# Fitting a minibinder to a halobacterial sugar phosphate isomerase/epimerase

The surface in question mixes helices, short strands and loops, with small nonpolar side chains and exposed backbone lying among charged residues. It belongs to a sugar phosphate isomerase/epimerase from Halobacteria, possibly just one domain of it, and a 90-residue minibinder covers it with three helices.

Target: MSTSAKPSVERAVAASEPADVEPVTLEAAALESTAPEYLRDLKADLSEAGYLPAGLGVEACFSENCSIETQAECDRLRGLVRAASFLGVGRVTVRAEPVADPTKVEPALAALAERAEREGVTLTVEGPVSLDRE

Starting binder: MEEILQELRNDIAAQLALLKRESEENFAEEDFDSLENFIDYRFQLALEYLEESDEDEEEKEFYREIFKRIVEKFNEEVREFAEEMRRKNQ

Here is the predicted structure of the unmutated complex.
Amino acid sequence: MSTSAKPSVERAVAASEPADVEPVTLEAAALESTAPEYLRDLKADLSEAGYLPAGLGVEACFSENCSIETQAECDRLRGLVRAASFLGVGRVTVRAEPVADPTKVEPALAALAERAEREGVTLTVEGPVSLDRE
Amino acid sequence: MEEILQELRNDIAAQLALLKRESEENFAEEDFDSLENFIDYRFQLALEYLEESDEDEEEKEFYREIFKRIVEKFNEEVREFAEEMRRKNQ
């Protein structure tokens, strides 16, 4: 049985009740790729198993007191923020250890956190650094 | 459209469920601001997809209202949960 008629707004809102979902936090290291096709398949597989991603955890290493290496790690993290946003994840937790020079790393992570907020992602940091936004 | 609608609901519901679970152990006011930002972002994405679709204007108006009502429902739930947590932390 099918009809092409649209339900009223009230019926459509009621009929769209969310599935019974279990939120999970994914680990970035477990992602095989950040390509949209891979992420879409992963989310579908998780959904079939009764899970939806709600967080993403990532280990970050800032062991080199070198601006090139710090920028490379931040570029990697930026890509993961975009992946989180694509997955519908609202939180990325960065576990930053080791950190050779926190005074160089903190501004870079704060800038990344600000960018993440514009994509609907809250970035938090654990480790010997603080995201004091000034 | 039905797929985008369900995704909007499910993404917000999952994020709210995570917040509720974590707030039982560690209440933080900034987590509610973050969730509201997430909800607003997902709402704007759904609207952008709708406006770029090839649905006629009547259909677009119908889905705009549905998205809006769903987001309003979730925002109310977030506010009610935040009030509950504030009472527990007095």

All structures and binding effects here are computed, not measured at the bench. Each mutant is built on, and compared with, the best design so far, the incumbent. Substitutions are always in the binder, and their partners are target residues.

## D11Q, Q15I, L18E

Computed binding goes down sharply, and the mutant has no reliable placement. In the incumbent's helix 1, D11 pairs with target K43, Q15 hydrogen bonds to the backbone of A54 and G90, and L18 rests against P23 and A54. Isoleucine cannot make Q15's side-chain bonds, and glutamate brings charge to a nonpolar spot, so several causes are plausible.

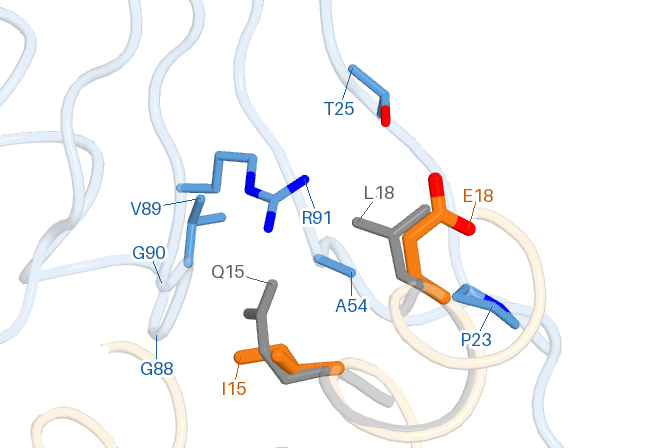
Q15I and L18E near target P23, A54 and G90, with old side chains gray, new ones orange and target residues blue. Each close-up shows one of several predicted models, with close polar atoms joined by dashes; the discussion ignores those that don't recur across predictions.

## R42I, E59Y, F62M, I70F

The calculation strongly disfavors this mutant. I42 gives up arginine's hydrogen bond to the target's S85 backbone. In helix 3, M62 only grazes A5 and V9 where phenylalanine lay against S8 and V9, and position 59 stays unengaged. F70 adds A12 to its V13 contact, but the helix loses its salt bridges to target E10 and E17.

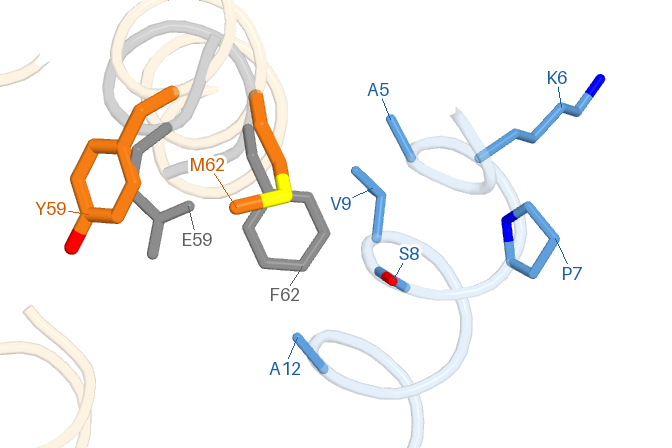
F62M and E59Y beside target A5, S8 and V9.

## Q15R, L18T, F62W, E65L

The predicted effect is strongly negative, with no trustworthy bound structure. Binder Q15 and L18 previously met target A54, while F62 and E65 met V9. Disturbing both patches together may be too much, though no new contacts are available to confirm it.

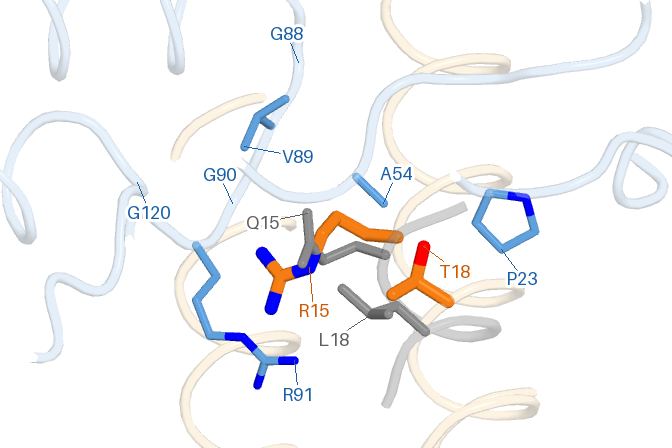
Q15R and L18T near target P23, A54 and G90.

## D11Y, Y41F, E65D

The modelled interface deteriorates badly. Y11 hydrogen bonds to target K43 and touches G88, but the salt bridge is gone, as is binder E7's bridge to the same lysine. F41 keeps E119 and G120 while losing R118, and the shorter D65 no longer reaches V9. Lost charge pairing is one likely cost.

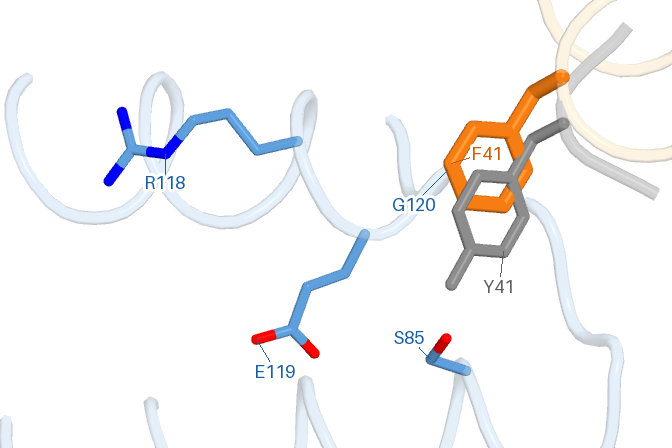
Y41F beside target R118, E119 and G120.

## R9H, R42L, E58W, F62I

This combination is expected to reduce affinity. H9 preserves arginine's bond to the target's S16 backbone but loses E17. L42 cannot bond to S85, and I62 merely brushes K6 and V9. The previously idle position 58 now lays a tryptophan against K6, apparently without making up the difference.

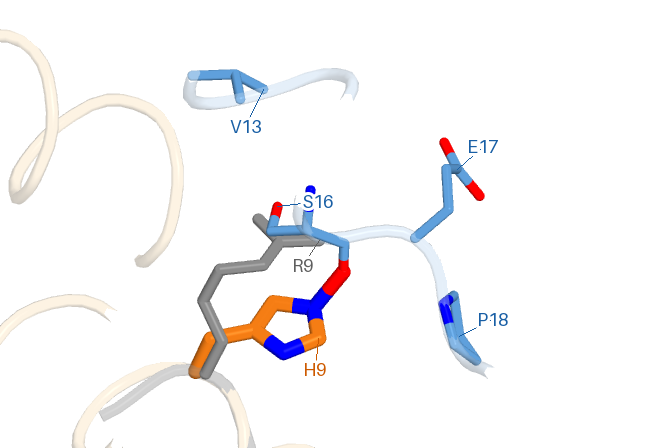
R9H beside target S16, E17 and P18.

## R9F, F38E, Y41R, E59W

Computed binding falls steeply. F9 has no donor for the target's S16 backbone and only skims P18. In helix 2, E38 trades an aromatic contact with G88, V89 and G90 for G120 alone, and R41 hardly meets E119 and G120. W59 finds K6 and P7, but binder Q15 loses its bonds to A54 and G90, turning to G88.

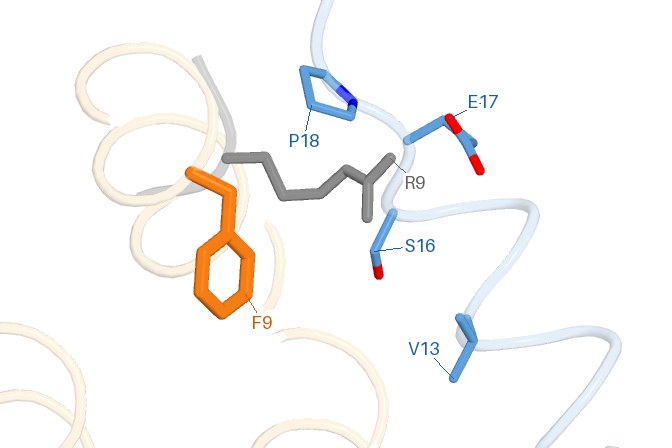
R9F near target S16, E17 and P18.

## R9H, S34G, F38Y

The modelled interface improves, and this mutant becomes the incumbent. H9 now hydrogen bonds to both the backbone and side chain of target S16, adding P18 to its contacts, while binder Q6 also engages S16. Y38 retains the ring's fit over G88, V89 and G90 and gains a bond to the G88 backbone. These gains presumably outweigh G34's lost bond to T122, although none is tested alone.

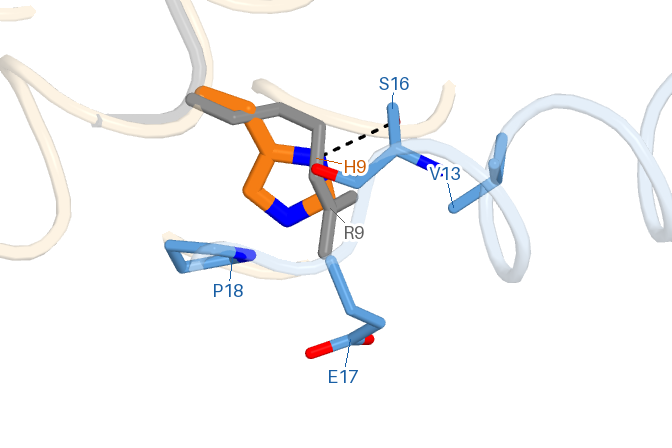
R9H alongside target S16, E17 and P18.

## E7Q, H9K, L18I

The calculation disfavors this set. Neutral Q7 lets go of target K43. K9 touches S16 without histidine's hydrogen bonds, and binder L5 and Q6 leave that serine too. Since I18 retains P23 and A54, the damage probably lies near the start of helix 1.

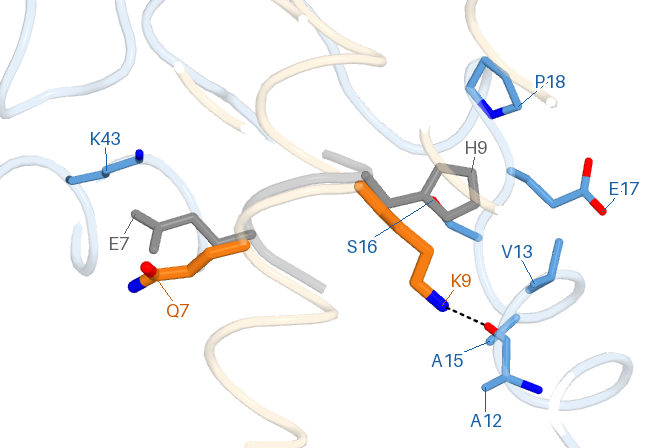
H9K and E7Q near target S16, P18 and K43.

## N10R, L18F, Y41F, I70V

Computed binding holds about level, so the incumbent stays. R10 still meets target P18 and L52, F41 still covers R118 through G120, and V70 keeps V13. F18 extends its contacts to G55, while binder Q6 leaves S16. The tyrosine hydroxyl at 41 seems dispensable here.

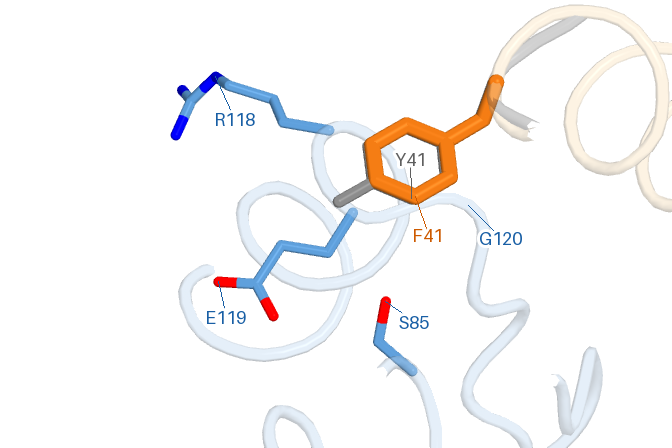
Y41F against target R118, E119 and G120.

## H9D, L18K, R42E, R69E

The predicted effect is heavily negative, and no dependable pose emerges. D9 replaces a histidine beside target E17, and E69 replaces the arginine paired with E10, so repulsion is plausible. K18 puts charge where leucine met P23 and A54, and E42 cannot donate arginine's bond to S85.

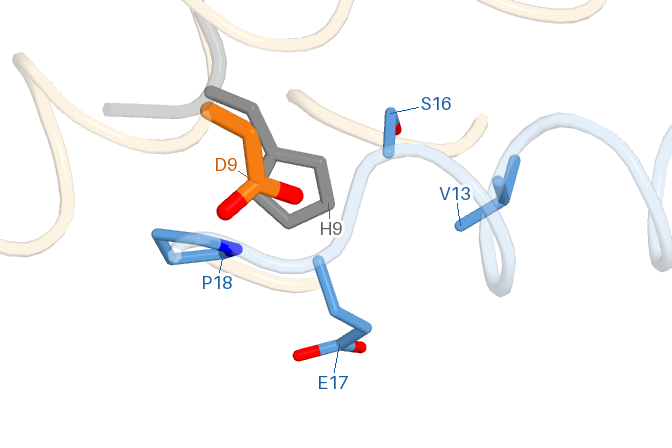
H9D near target S16, E17 and P18, with the mutant laid onto the earlier design's pose.

## Q6Y, A14W, K73H

These changes are expected to reduce affinity greatly, and the binder's position becomes uncertain. Q6 had bonded to target S16, A14 had nestled against L52, and K73 had paired with E17. Tryptophan may be too large for alanine's place, but its effect is not isolated.

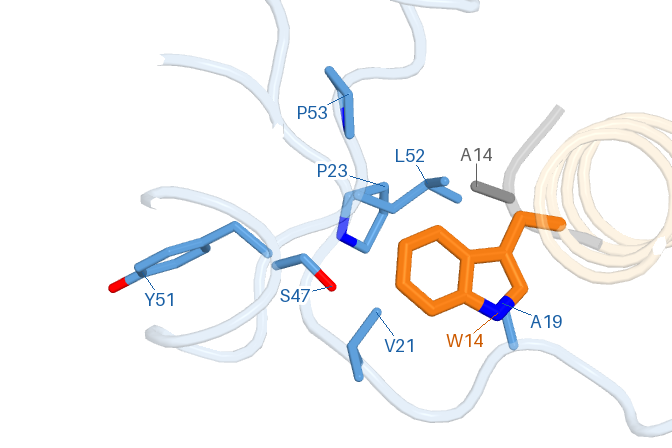
A14W near target V21, P23 and L52.

## N10R, L18F, Q44R

The calculation sees little difference. F18 again reaches target G55 as well as P23 and A54. R10 keeps P18 and L52 but brings positive charge close to K43, and position 44 remains out of contact. Binder Q6 loses its S16 bond, and nothing is carried forward.

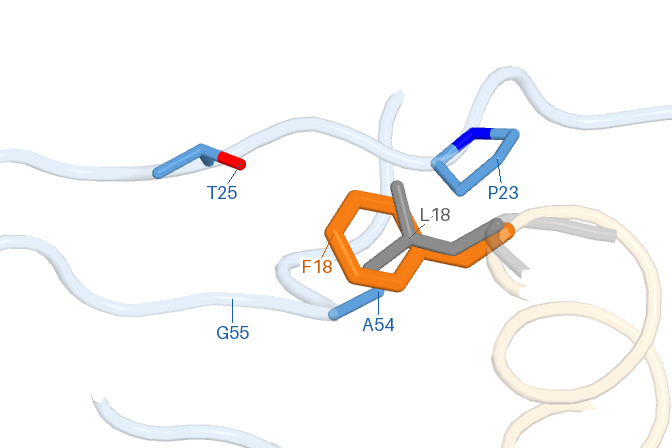
L18F beside target P23, A54 and G55.

## E7Y, H9S, L18Q, R21M

Computed binding goes down. Y7 abandons target K43, and M21 loses arginine's salt bridge to target E22 and its bond to the P23 backbone. S9 retains the S16 backbone bond and P18 but covers less surface than histidine, while Q18 keeps leucine's partners. New backbone bonds elsewhere along helix 1 apparently fail to compensate.

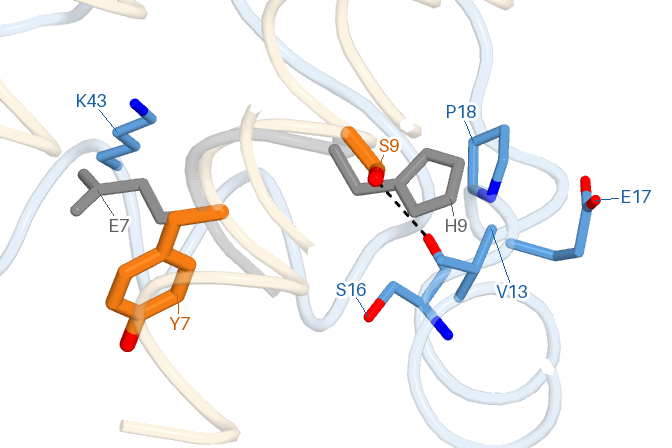
H9S and E7Y near target S16, P18 and K43.

## A17K, E30Y, D31L, I66A

The predicted effect is positive, giving a new incumbent. K17 keeps alanine's contact with target P23 and adds a salt bridge to D20 and a bond to the V21 backbone. Where E30 was unengaged, Y30 lies against T122, R133 and E134 and hydrogen bonds to T124. L31 settles against R91, which aspartate had only brushed in the previous incumbent.

A66 largely withdraws from V9 and A12, but binder L5 and F62 now reach A12. The wider footprint probably explains the gain, though the credit cannot be divided.

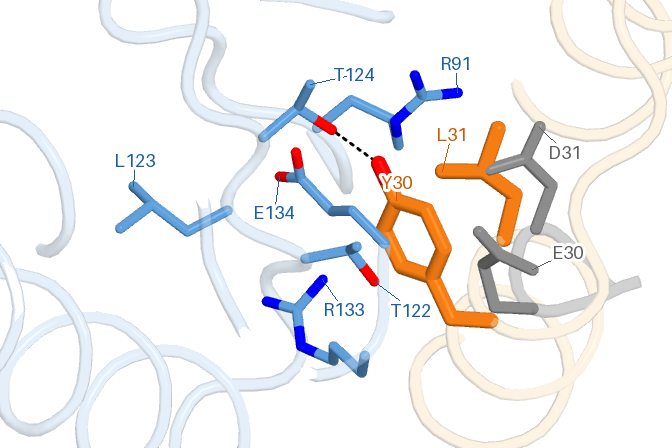
E30Y and D31L among target R91, T122, T124, R133 and E134.

## A14L, L18Y, N37F, F62M

The modelled interface deteriorates severely, and the binder adopts a different pose. L14 and Y18 touch more of the target around L52. However, F37 exchanges a bond to the E117 backbone for contact with S85 and F86, and M62 leaves S8, V9 and A12 for T3. The extra bulk may force the move.

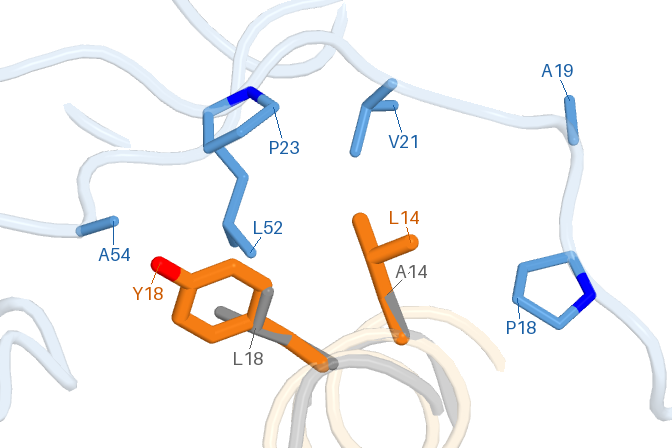
A14L and L18Y near target P23, L52 and A54, with the old binder laid onto the new pose.

## A13S, R42Q, E65A

Predicted affinity is essentially unchanged, and the incumbent stands. S13 and A65 preserve contacts with target P18 and V9, respectively. Q42 loses the S85 backbone bond, while binder Y41 gains a bond to S85 that may compensate. Arginine at 42 therefore seems replaceable in this setting.

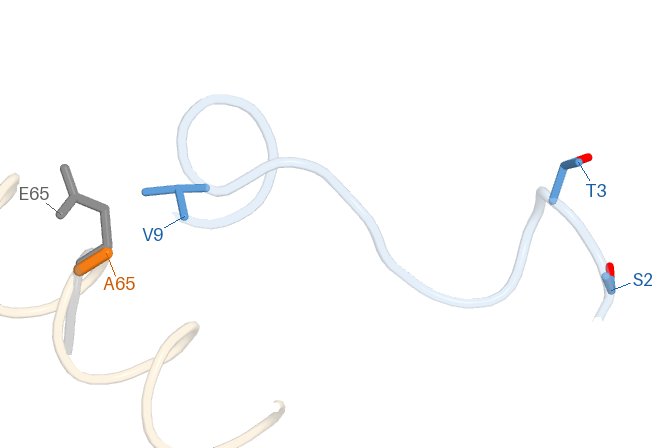
E65A near target T3 and V9.

## Q6K, D11L, A28T, Y30Q

This mutant is disfavored by the calculation. K6 loses the bond to target S16, and L11 swaps the K43 salt bridge for contact with G88. Q30 keeps only T122, surrendering the tyrosine's reach to T124, R133 and E134. Loop position 28 stays clear of the target, so the other changes likely matter more.

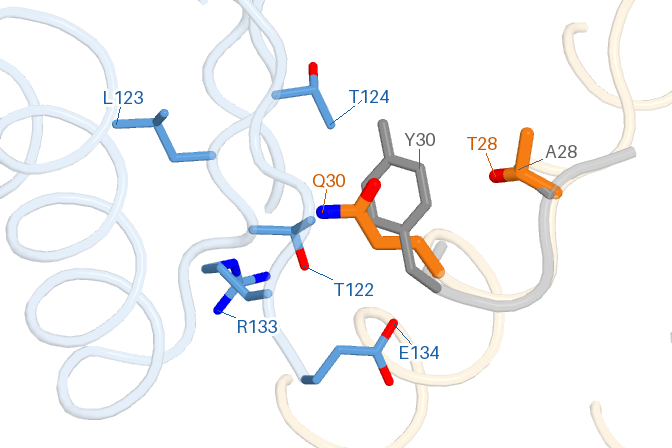
Y30Q and A28T near target T122, T124, R133 and E134.

## What this target asks of a binder

The best design carries R9H, S34G and F38Y together with A17K, E30Y, D31L and I66A. Its interface is confidently modelled, and the calculation favors it by a wide margin over the start.

Final binder: MEEILQELHNDIAAQLKLLKRESEENFAEYLFDGLENYIDYRFQLALEYLEESDEDEEEKEFYREAFKRIVEKFNEEVREFAEEMRRKNQ

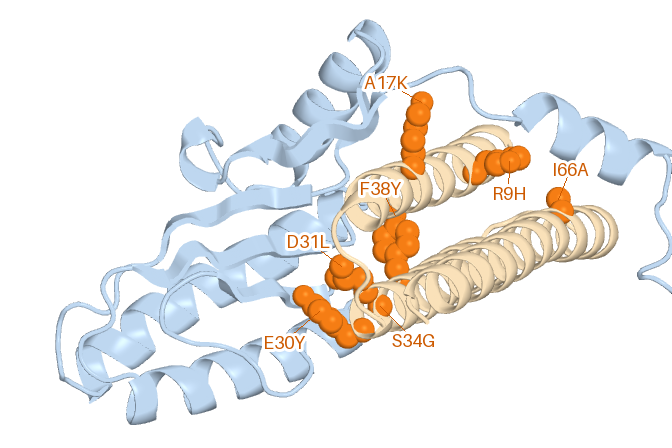
The final complex, with the target pale blue, the binder pale orange and side chains that differ from the start as orange spheres.

Along binder helix 1, the predictions favor hydrogen bonding to exposed target backbone: Q6 and H9 at S16, and Q15 at A54 and G90. They also favor matched charges, with E7 and D11 facing target K43, and K17 and R21 facing target D20 and E22. Position 14 does best small, and 18 accepts leucine or phenylalanine.

Further along, the predictions favor aromatic side chains: Y30 by target T122 and T124, Y38 over G88 through G90, a ring at 41 over R118 through G120, and F62 against S8, V9 and A12. Binder positions 10, 13 and 65 allow some variation.

Mutants that remove the acids facing K43, enlarge A14, put charge at 18 or replace F62 all fare worse in the calculation. Because the substitutions come in groups, these are patterns to avoid rather than proven costs of single residues.